# Fitting a minibinder to L-2,4-diaminobutyric acid acetyltransferase

This site on L-2,4-diaminobutyric acid acetyltransferase poses a mixed chemical problem. A helix bearing small and nonpolar side chains lies beside loops rich in arginine and aspartate, so a binder meets both greasy surface and charge. All structures and binding effects described here are computed predictions, not measurements.

Target sequence: MLTPIAPSTPSTTTAFRPPTVADGGELWRIATDSKTLDVNTSYAYLLWARDYARTSILAEVDGSPAGFVTGYVRPDAPHTLMIWQVAVDDAYRGQRIALRMLQALTDQVGDVTTMETTITDDNAASIGLFTRFAQERGASISRHDLFESAHFPDDHDAERLYRIGPLR

Starting binder, 72 residues: MKEEEIEFIKKILEEAKDIYNMSADQLYDFLDAFTKEEQRLMLELLIEKVEKGEIKPKTAENILEIYKELNQ

Here is the predicted structure of the unmutated complex.
């Protein structure tokens, strides 16, 4: 960084907001660029941005999309927020955006006491992220079997359920 | 850092055993959930394992490079 002093103070703004349909293409791009996510069709991200906006979050840094969380409240557990995907654009590393998105999303939804997500055993970044989130919320985190490898019709590792709560 | 915070960091590293096989991108993503002070401790603990020969050469190289960058 050739000029870290002048622009590093109040010139960088990170905002968190629900996505809209107009954001769907950027959600897809960020997911695709991550290389670590199961990328869904672009249609899935448009659908999520429309119908699950209230349980999802987009992070913007100086107006540019920097990351997202897609989630939903479980139909059979109305106080449980299920996190489907978390992604941060590589260009925006170093700002703890993933953690900050989970905090903002939890505050946005407001009426949930439990967060759930699934993580494969080799995804240390996600395990660390959700463990840190639980610690910051003063919540417990626990790991359970859910989607076994044999449930998948392709060669897919088991997806373990991580449950975080009670949220504060 | 308080001792309680240090033990939390050690527990996270023990639970994330696949960190020993991470690419540089995966290491940056893992560390980005934590403060710089926490990142420094994590990397110092990982360097102990590098010195014992417990980490693959490529990942060891990445750990050492990221630690060097953090301390600049």
């Amino acid at each position: 960084m050739l000029t870290p002093i002048a622009p590093s103070t109040p010139s960088t703004t990170t905002a968190f907001r629900p996505p809209t349909v107009a954001d769907g293409g950027e959600l897809w791009r960020i997911a695709t660029d991550s290389k670590t996510l199961d990328v869904n069709t672009s249609y899935a991200y448009l659908l999520w941005a429309r119908d699950y906006a209230r349980t999802s979050i987009l992070a913007e840094v100086d107006g540019s999309p920097a990351g997202f969380v897609t989630g939903y409240v479980r139909p059979d557990a109305p106080h449980t927020l299920m996190i489907w995907q978390v992604a941060v654009d590589d260009a925006y590393r170093g700002q703890r955006i993933a953690l900050r998105m989970l905090q903002a999303l939890t505050d946005q939804v407001g009426d949930v006491t439990t967060m759930e997500t699934t993580i494969t055993d080799d995804n240390a970044a996600s395990i660390g992220l959700f463990t840190r989130f639980a610690q910051e919320r003063g919540a417990s985190i626990s790991r359970h079997d859910l989607f076994e490898s044999a449930h998948f019709p392709d060669d897919h590792d088991a997806e373990r359920l991580y449950r975080i709560g009670p949220l504060r | 850092m308080k001792e309680e915070e240090i033990e939390f960091i050690k527990k996270i590293l023990e639970e994330a055993k696949d960190i020993y096989n991470m690419s540089a991108d995966q290491l940056y993503d893992f560390l980005d959930a934590f403060t710089k002070e926490e990142q420094r401790l994590m990397l110092e603990l990982l360097i102990e394992k590098v010195e014992k020969g417990e980490i693959k050469p490529k990942t060891a190289e990445n750990i050492l490079e990221i630690y060097k960058e953090l301390n600049q």

Each variant is made from, and compared with, the baseline, meaning the best design so far. Mutations are always in the binder. Residues numbered 90 or above belong to the target, and lower numbers to the binder unless stated otherwise.

## Helix 2 and its neighbors

Problem: What does F34Y do to predicted affinity for the target?

Solution: It reduces it sharply. The binder's Phe34 packs against target Gly128 and Arg132, whereas the tyrosine variant has no reliable binding mode. The added hydroxyl may lack room or a hydrogen-bond partner.

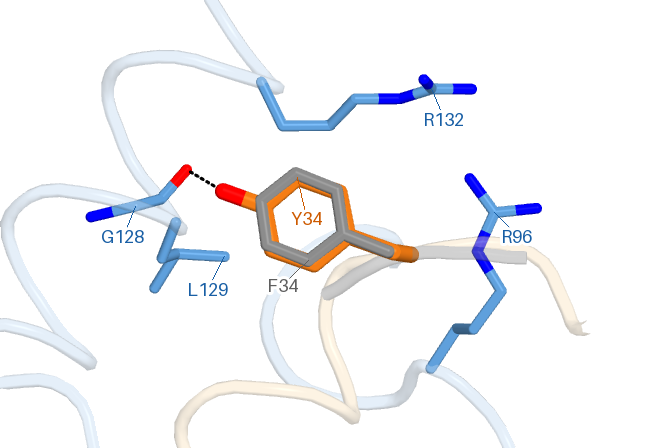
F34Y beside target Arg96, Gly128, Leu129 and Arg132, with the old side chain gray, the new one orange and target residues blue. Here and below, any dashes link polar atoms that lie close in one sampled model; a bond that most other predictions lack is treated as absent in the text.

Problem: A colleague expects D25G+F30I+T35I to bind more poorly than the baseline. Does the prediction agree?

Solution: Yes, far more poorly, and no dependable complex emerges. Glycine cannot make Asp25's salt bridge to Arg93, and branched isoleucine replaces the flat Phe30 ring on Ala124 and Ala125. Thr35 only grazes the target. No single mutation can be blamed.

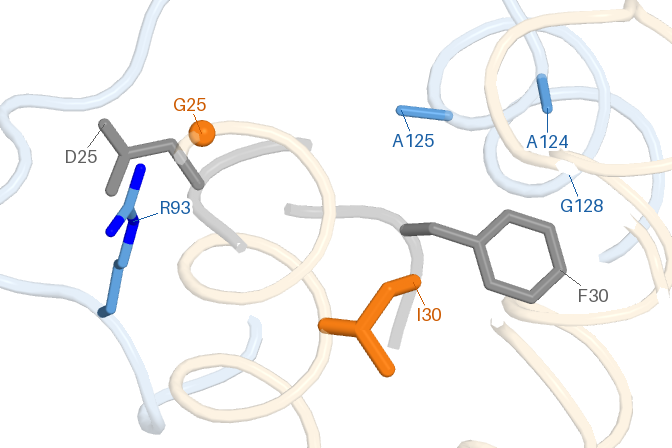
F30I and D25G, overlaid on the earlier pose, with target Arg93, Ala124, Ala125 and Gly128.

Problem: Is F30Q+D32S+E38A predicted to bind more tightly or more loosely than the baseline?

Solution: Much more loosely, with its placement uncertain. It gives up the Phe30 ring, Asp32's hydrogen bonds to the backbone of Gly94, Gln95 and Arg96, and Glu38's salt bridge to Arg132. Any of these losses could matter.

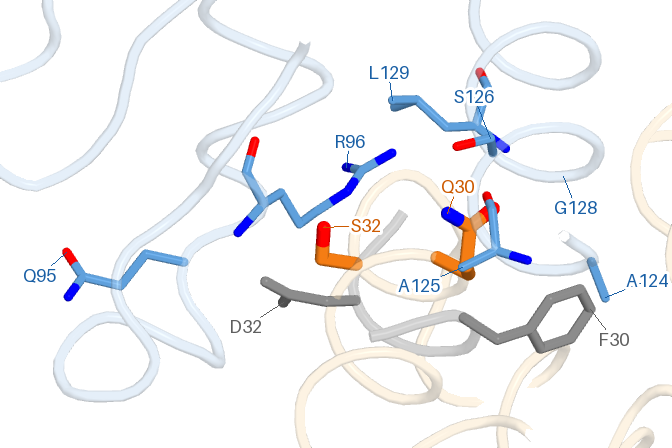
D32S and F30Q, overlaid on the earlier pose, near target Gln95, Arg96, Ala124, Ala125 and Leu129.

## Helix 1 and the following loop

Problem: If you tried I12V, what outcome would you anticipate?

Solution: Predicted binding improves, and this variant becomes the baseline. Ile12 packs on target Thr131, while valine, one carbon smaller, only brushes Thr131 and Gly128. The contacts do not explain the gain, though less bulk may let the helices settle together.

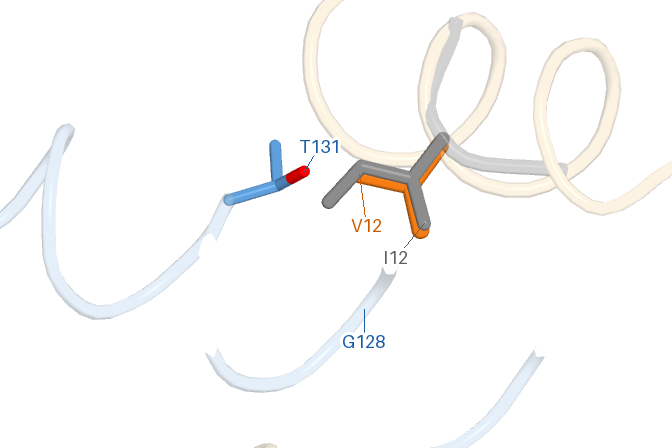
I12V beside target Gly128 and Thr131.

Problem: How does K2S+F8K+M22L affect predicted affinity?

Solution: It raises it, and all three mutations carry forward. Phe8 lies across Thr131, Arg132 and Gln135, whereas Lys8 packs on Gln135 and makes a hydrogen bond with it involving the backbone. Leu22 keeps methionine's contact with Ala124, and position 2 stays clear of the target.

Elsewhere, Val12 settles onto Thr131 and Phe30 onto Gly128, while Asp25's packing on Arg93 and Ala33's hydrogen bond to Arg96 disappear. The credit belongs to the set.

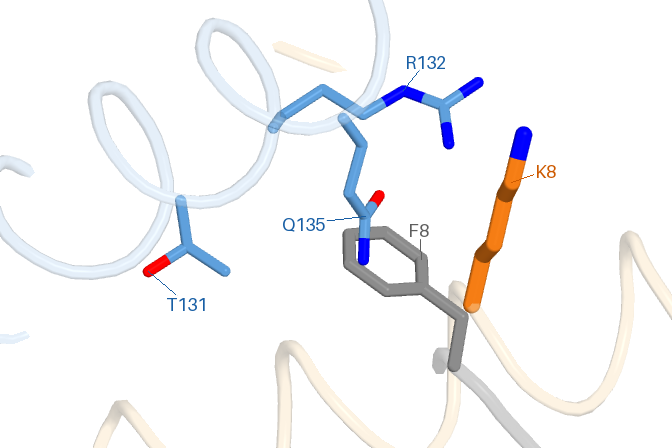
F8K beside target Thr131, Arg132 and Gln135.

Problem: Is your colleague justified in expecting I9L+D18N to weaken binding?

Solution: No, predicted binding is stronger, giving a new baseline. Position 9 just grazes Arg132 either way. Asn18 keeps aspartate's packing on target Asp122 and adds a hydrogen bond to its backbone. Removing a negative charge beside an acid plausibly helps, although D18N is not tested alone.

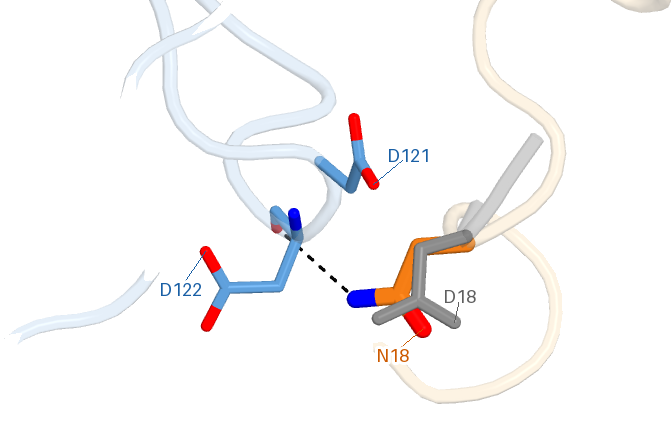
D18N beside target Asp121 and Asp122.

## The central face and the periphery

Problem: Does V12L+L22F+A33V make a tighter or a looser binder in the prediction?

Solution: A far looser one, with no credible docked arrangement. All three side chains grow where the baseline already touches the target: Val12 on Gly128 and Thr131, Leu22 on Ala124, and Ala33 on Leu129. Crowding is a likely cause.

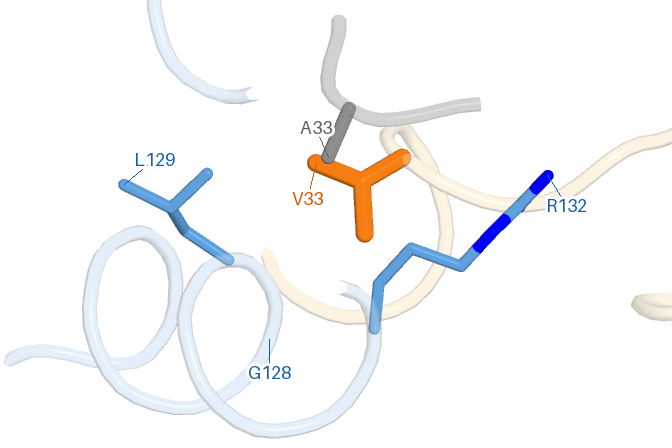
A33V beside target Gly128, Leu129 and Arg132.

Problem: What would you anticipate from L22N+F30Y+D32R?

Solution: A steep predicted decline, leaving no trustworthy complex. Polar groups enter the nonpolar contacts of Leu22 and Phe30 around Ala124. Arginine also replaces the backbone-binding Asp32, putting positive charge near Arg93. Each change could be unfavorable.

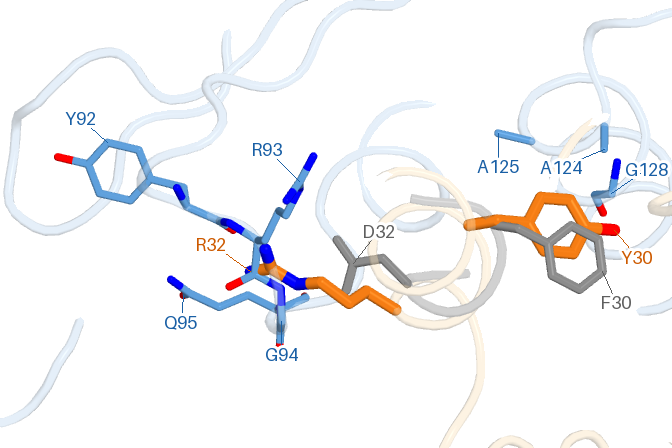
F30Y and D32R, overlaid on the earlier pose, near target Arg93, Gly94, Gln95, Ala124, Ala125 and Gly128.

Problem: What does N62F do to predicted affinity?

Solution: It leaves it about the same, so the baseline keeps Asn62. Neither side chain at this helix 4 position makes lasting contact with the target.

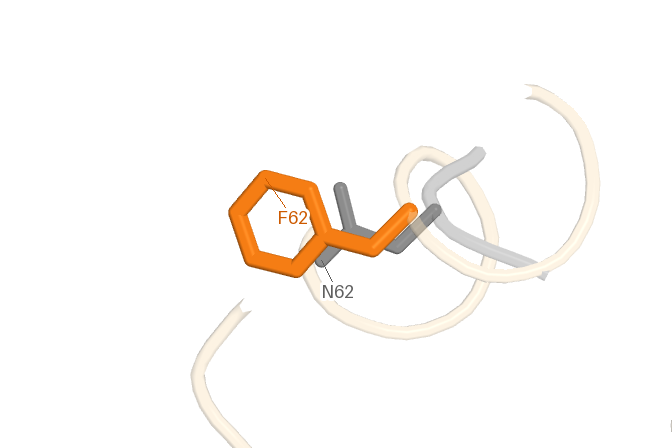
N62F, with no target residue close enough to draw.

Problem: Your colleague suspects that D25R+Y28N+F34M binds more poorly. What is your opinion?

Solution: The prediction agrees, by a wide margin, and gives no reliable binding mode. Asp25's salt bridge to Arg93 gives way to a potential repulsion. The rings of Tyr28 and Phe34, which rest on Arg93 and Arg132 respectively, also go.

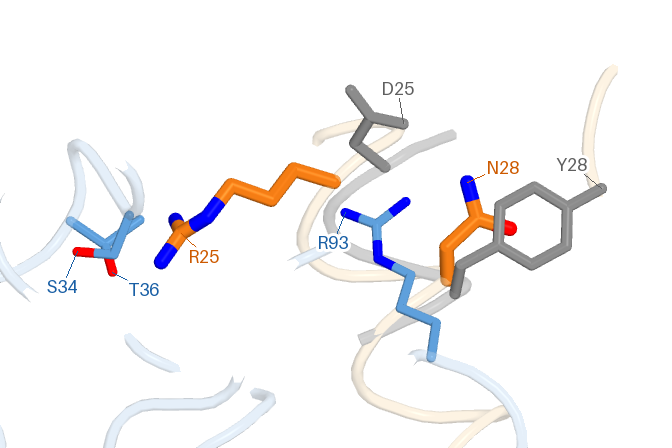
D25R and Y28N, overlaid on the earlier pose, with the target's Ser34, Thr36 and Arg93.

## The loop facing Asp122

Problem: Relative to the baseline, is I19R predicted to be tighter or looser?

Solution: Much looser. Ile19 makes only glancing contact with Ala124, and arginine makes no steady contact, but neighboring Asn18 loses both its packing and its hydrogen bond to Asp122. Isoleucine may help hold the binder's loop in shape.

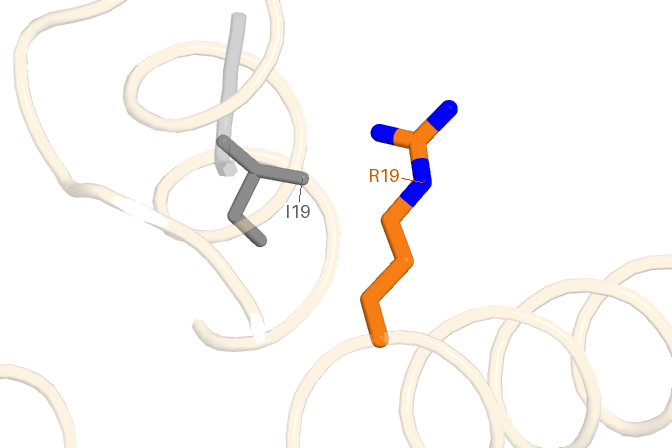
I19R, with the old binder overlaid on the new pose and no target residue close enough to draw.

Problem: If you tried N18K+K56S, what would you expect?

Solution: Predicted binding falls heavily. Despite its complementary charge, Lys18 loses Asn18's hold on Asp122. Ala16 leaves Ala124, and Asp32 loses some contacts with Gly94 and Gln95. Position 56 is away from the target either way, so Lys18 is the likelier cause.

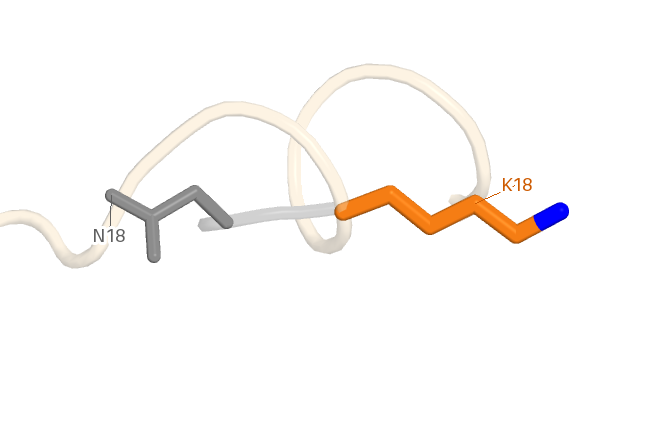
N18K, with the old binder overlaid on the new pose and no target residue close enough to draw.

## The flanks of the interface

Problem: What does K8I+E15H+Y28L do to predicted affinity?

Solution: It reduces it. Ile8 packs on Thr131, Arg132 and Gln135 without Lys8's hydrogen bond. His15 rests on Ile127 and Arg143, where glutamate only skims Ile127 and Thr131, and Leu28 still touches Arg93.

Lys17 gains contact with Asp121, but Val12 slides from Gly128 and Thr131 to Ile127, and Leu22 leaves Ala124. The new contacts apparently do not repay this shift.

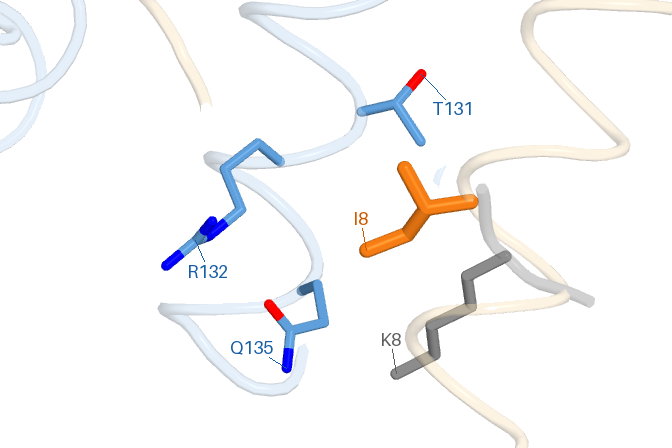
K8I, with the old binder overlaid on the new pose, beside target Thr131, Arg132 and Gln135.

Problem: Is it true, as your colleague thinks, that N18L+D25E+E38A should bind more poorly?

Solution: Yes, predicted binding is far weaker and the placement unresolved. Leucine lacks Asn18's hydrogen-bonding amide, and alanine cannot make Glu38's salt bridge to Arg132. Glu25 keeps the charge that pairs with Arg93 but changes its reach.

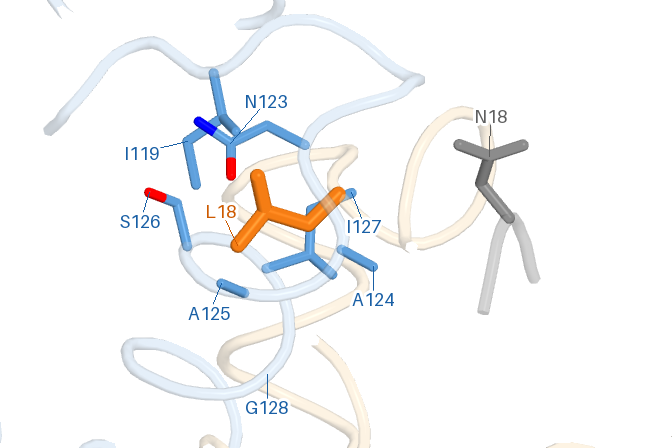
N18L, overlaid on the earlier pose, near target Ile119 and Asn123 through Gly128.

Problem: Is Y20D+D25H+E65K predicted to be tighter or looser than the baseline?

Solution: Tighter, and it becomes the baseline. His25 trades the salt bridge with Arg93 for hydrogen bonds to both Asp90 and Arg93. Histidine can donate and accept, which may suit this mixed-charge pair. Positions 20 and 65 make no steady contact but could contribute indirectly.

The gain comes despite the loss of Asn18's hydrogen bond to Asp122 and some Asp32 contacts with Gly94 and Gln95, so these appear dispensable.

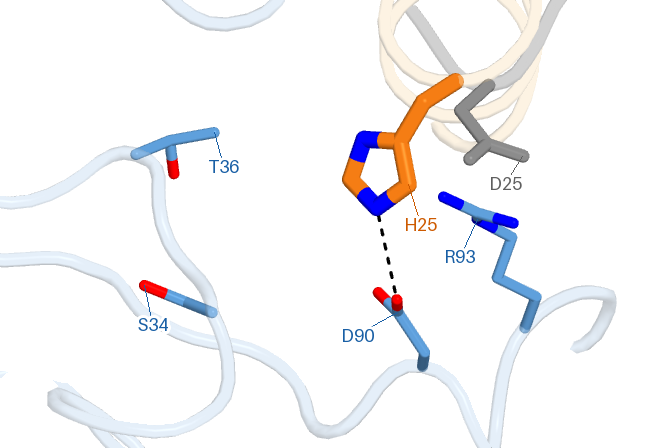
D25H beside the target's Ser34, Thr36, Asp90 and Arg93.

Problem: What outcome would you anticipate for K8F+N18D?

Solution: A decline in predicted binding. Phe8 regains its broad packing but gives up the hydrogen bond with Gln135. Asp18 still touches Asp122, now placing like charges together. Phe34 gains Gly128, but Val12 loses it and Thr35 leaves Arg96. Either reversion could be responsible.

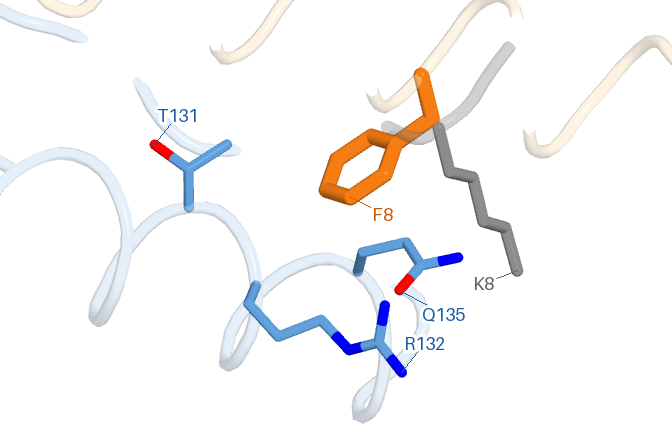
K8F beside target Thr131, Arg132 and Gln135.

Problem: What does K11F+E15D+F30M do to predicted affinity?

Solution: It lowers it greatly, and no convincing complex forms. Lys11 and Glu15 only skim the target, whereas Phe30 covers Ala124, Ala125 and Gly128. Flexible methionine may fill that surface poorly, though its effect is not isolated.

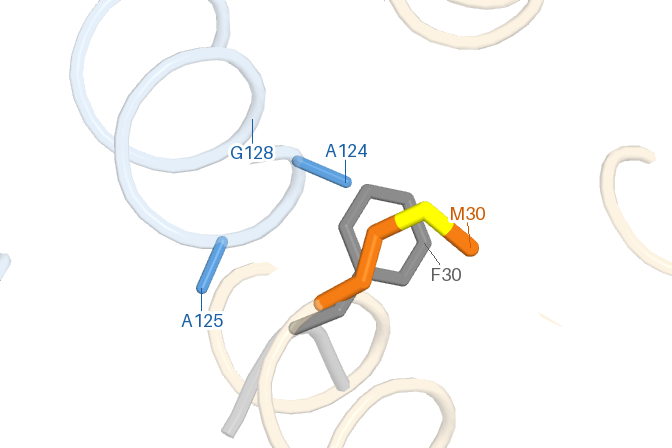
F30M beside target Ala124, Ala125 and Gly128.

## The whole interface

The best design carries K2S+F8K+I9L+I12V+D18N+Y20D+M22L+D25H+E65K. It is predicted to bind far better than the start, with a confidently modelled interface.

Final sequence: MSEEEIEKLKKVLEEAKNIDNLSAHQLYDFLDAFTKEEQRLMLELLIEKVEKGEIKPKTAENILKIYKELNQ

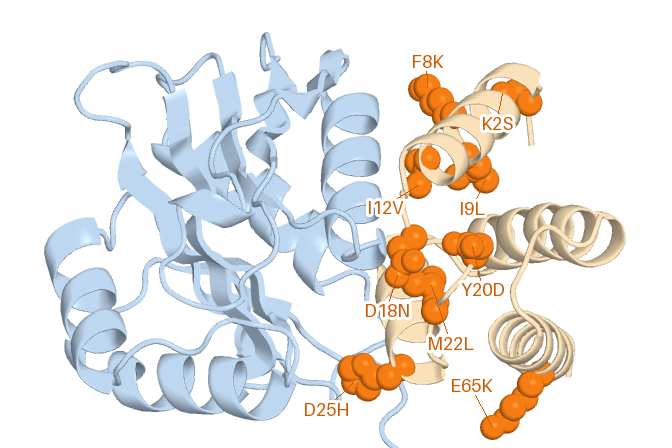
The final complex, with the target pale blue, the binder pale orange and side chains that differ from the start as orange spheres.

Against the target helix from Ala124 to Arg132, the predictions favor closely fitted nonpolar side chains: small Val12, Ala16 and Ala33, medium Leu22, and the rings of Phe30 and Phe34. Every variant replacing either ring fares much worse, although only F34Y is tested alone.

Around that core they favor matched polar groups: Lys8 at Gln135, neutral Asn18 at Asp122, His25 between Asp90 and Arg93, and Asp32 on the Gly94 backbone. Asp29 pairs with Arg93, where Tyr28 also packs, and Glu5 and Glu38 pair with Arg132. Support for these choices comes from grouped mutations or modelled contacts alone.

The predictions argue against extra bulk or polarity in the core, against removing the acids at positions 32 and 38, and against long positive side chains at positions 18 and 19.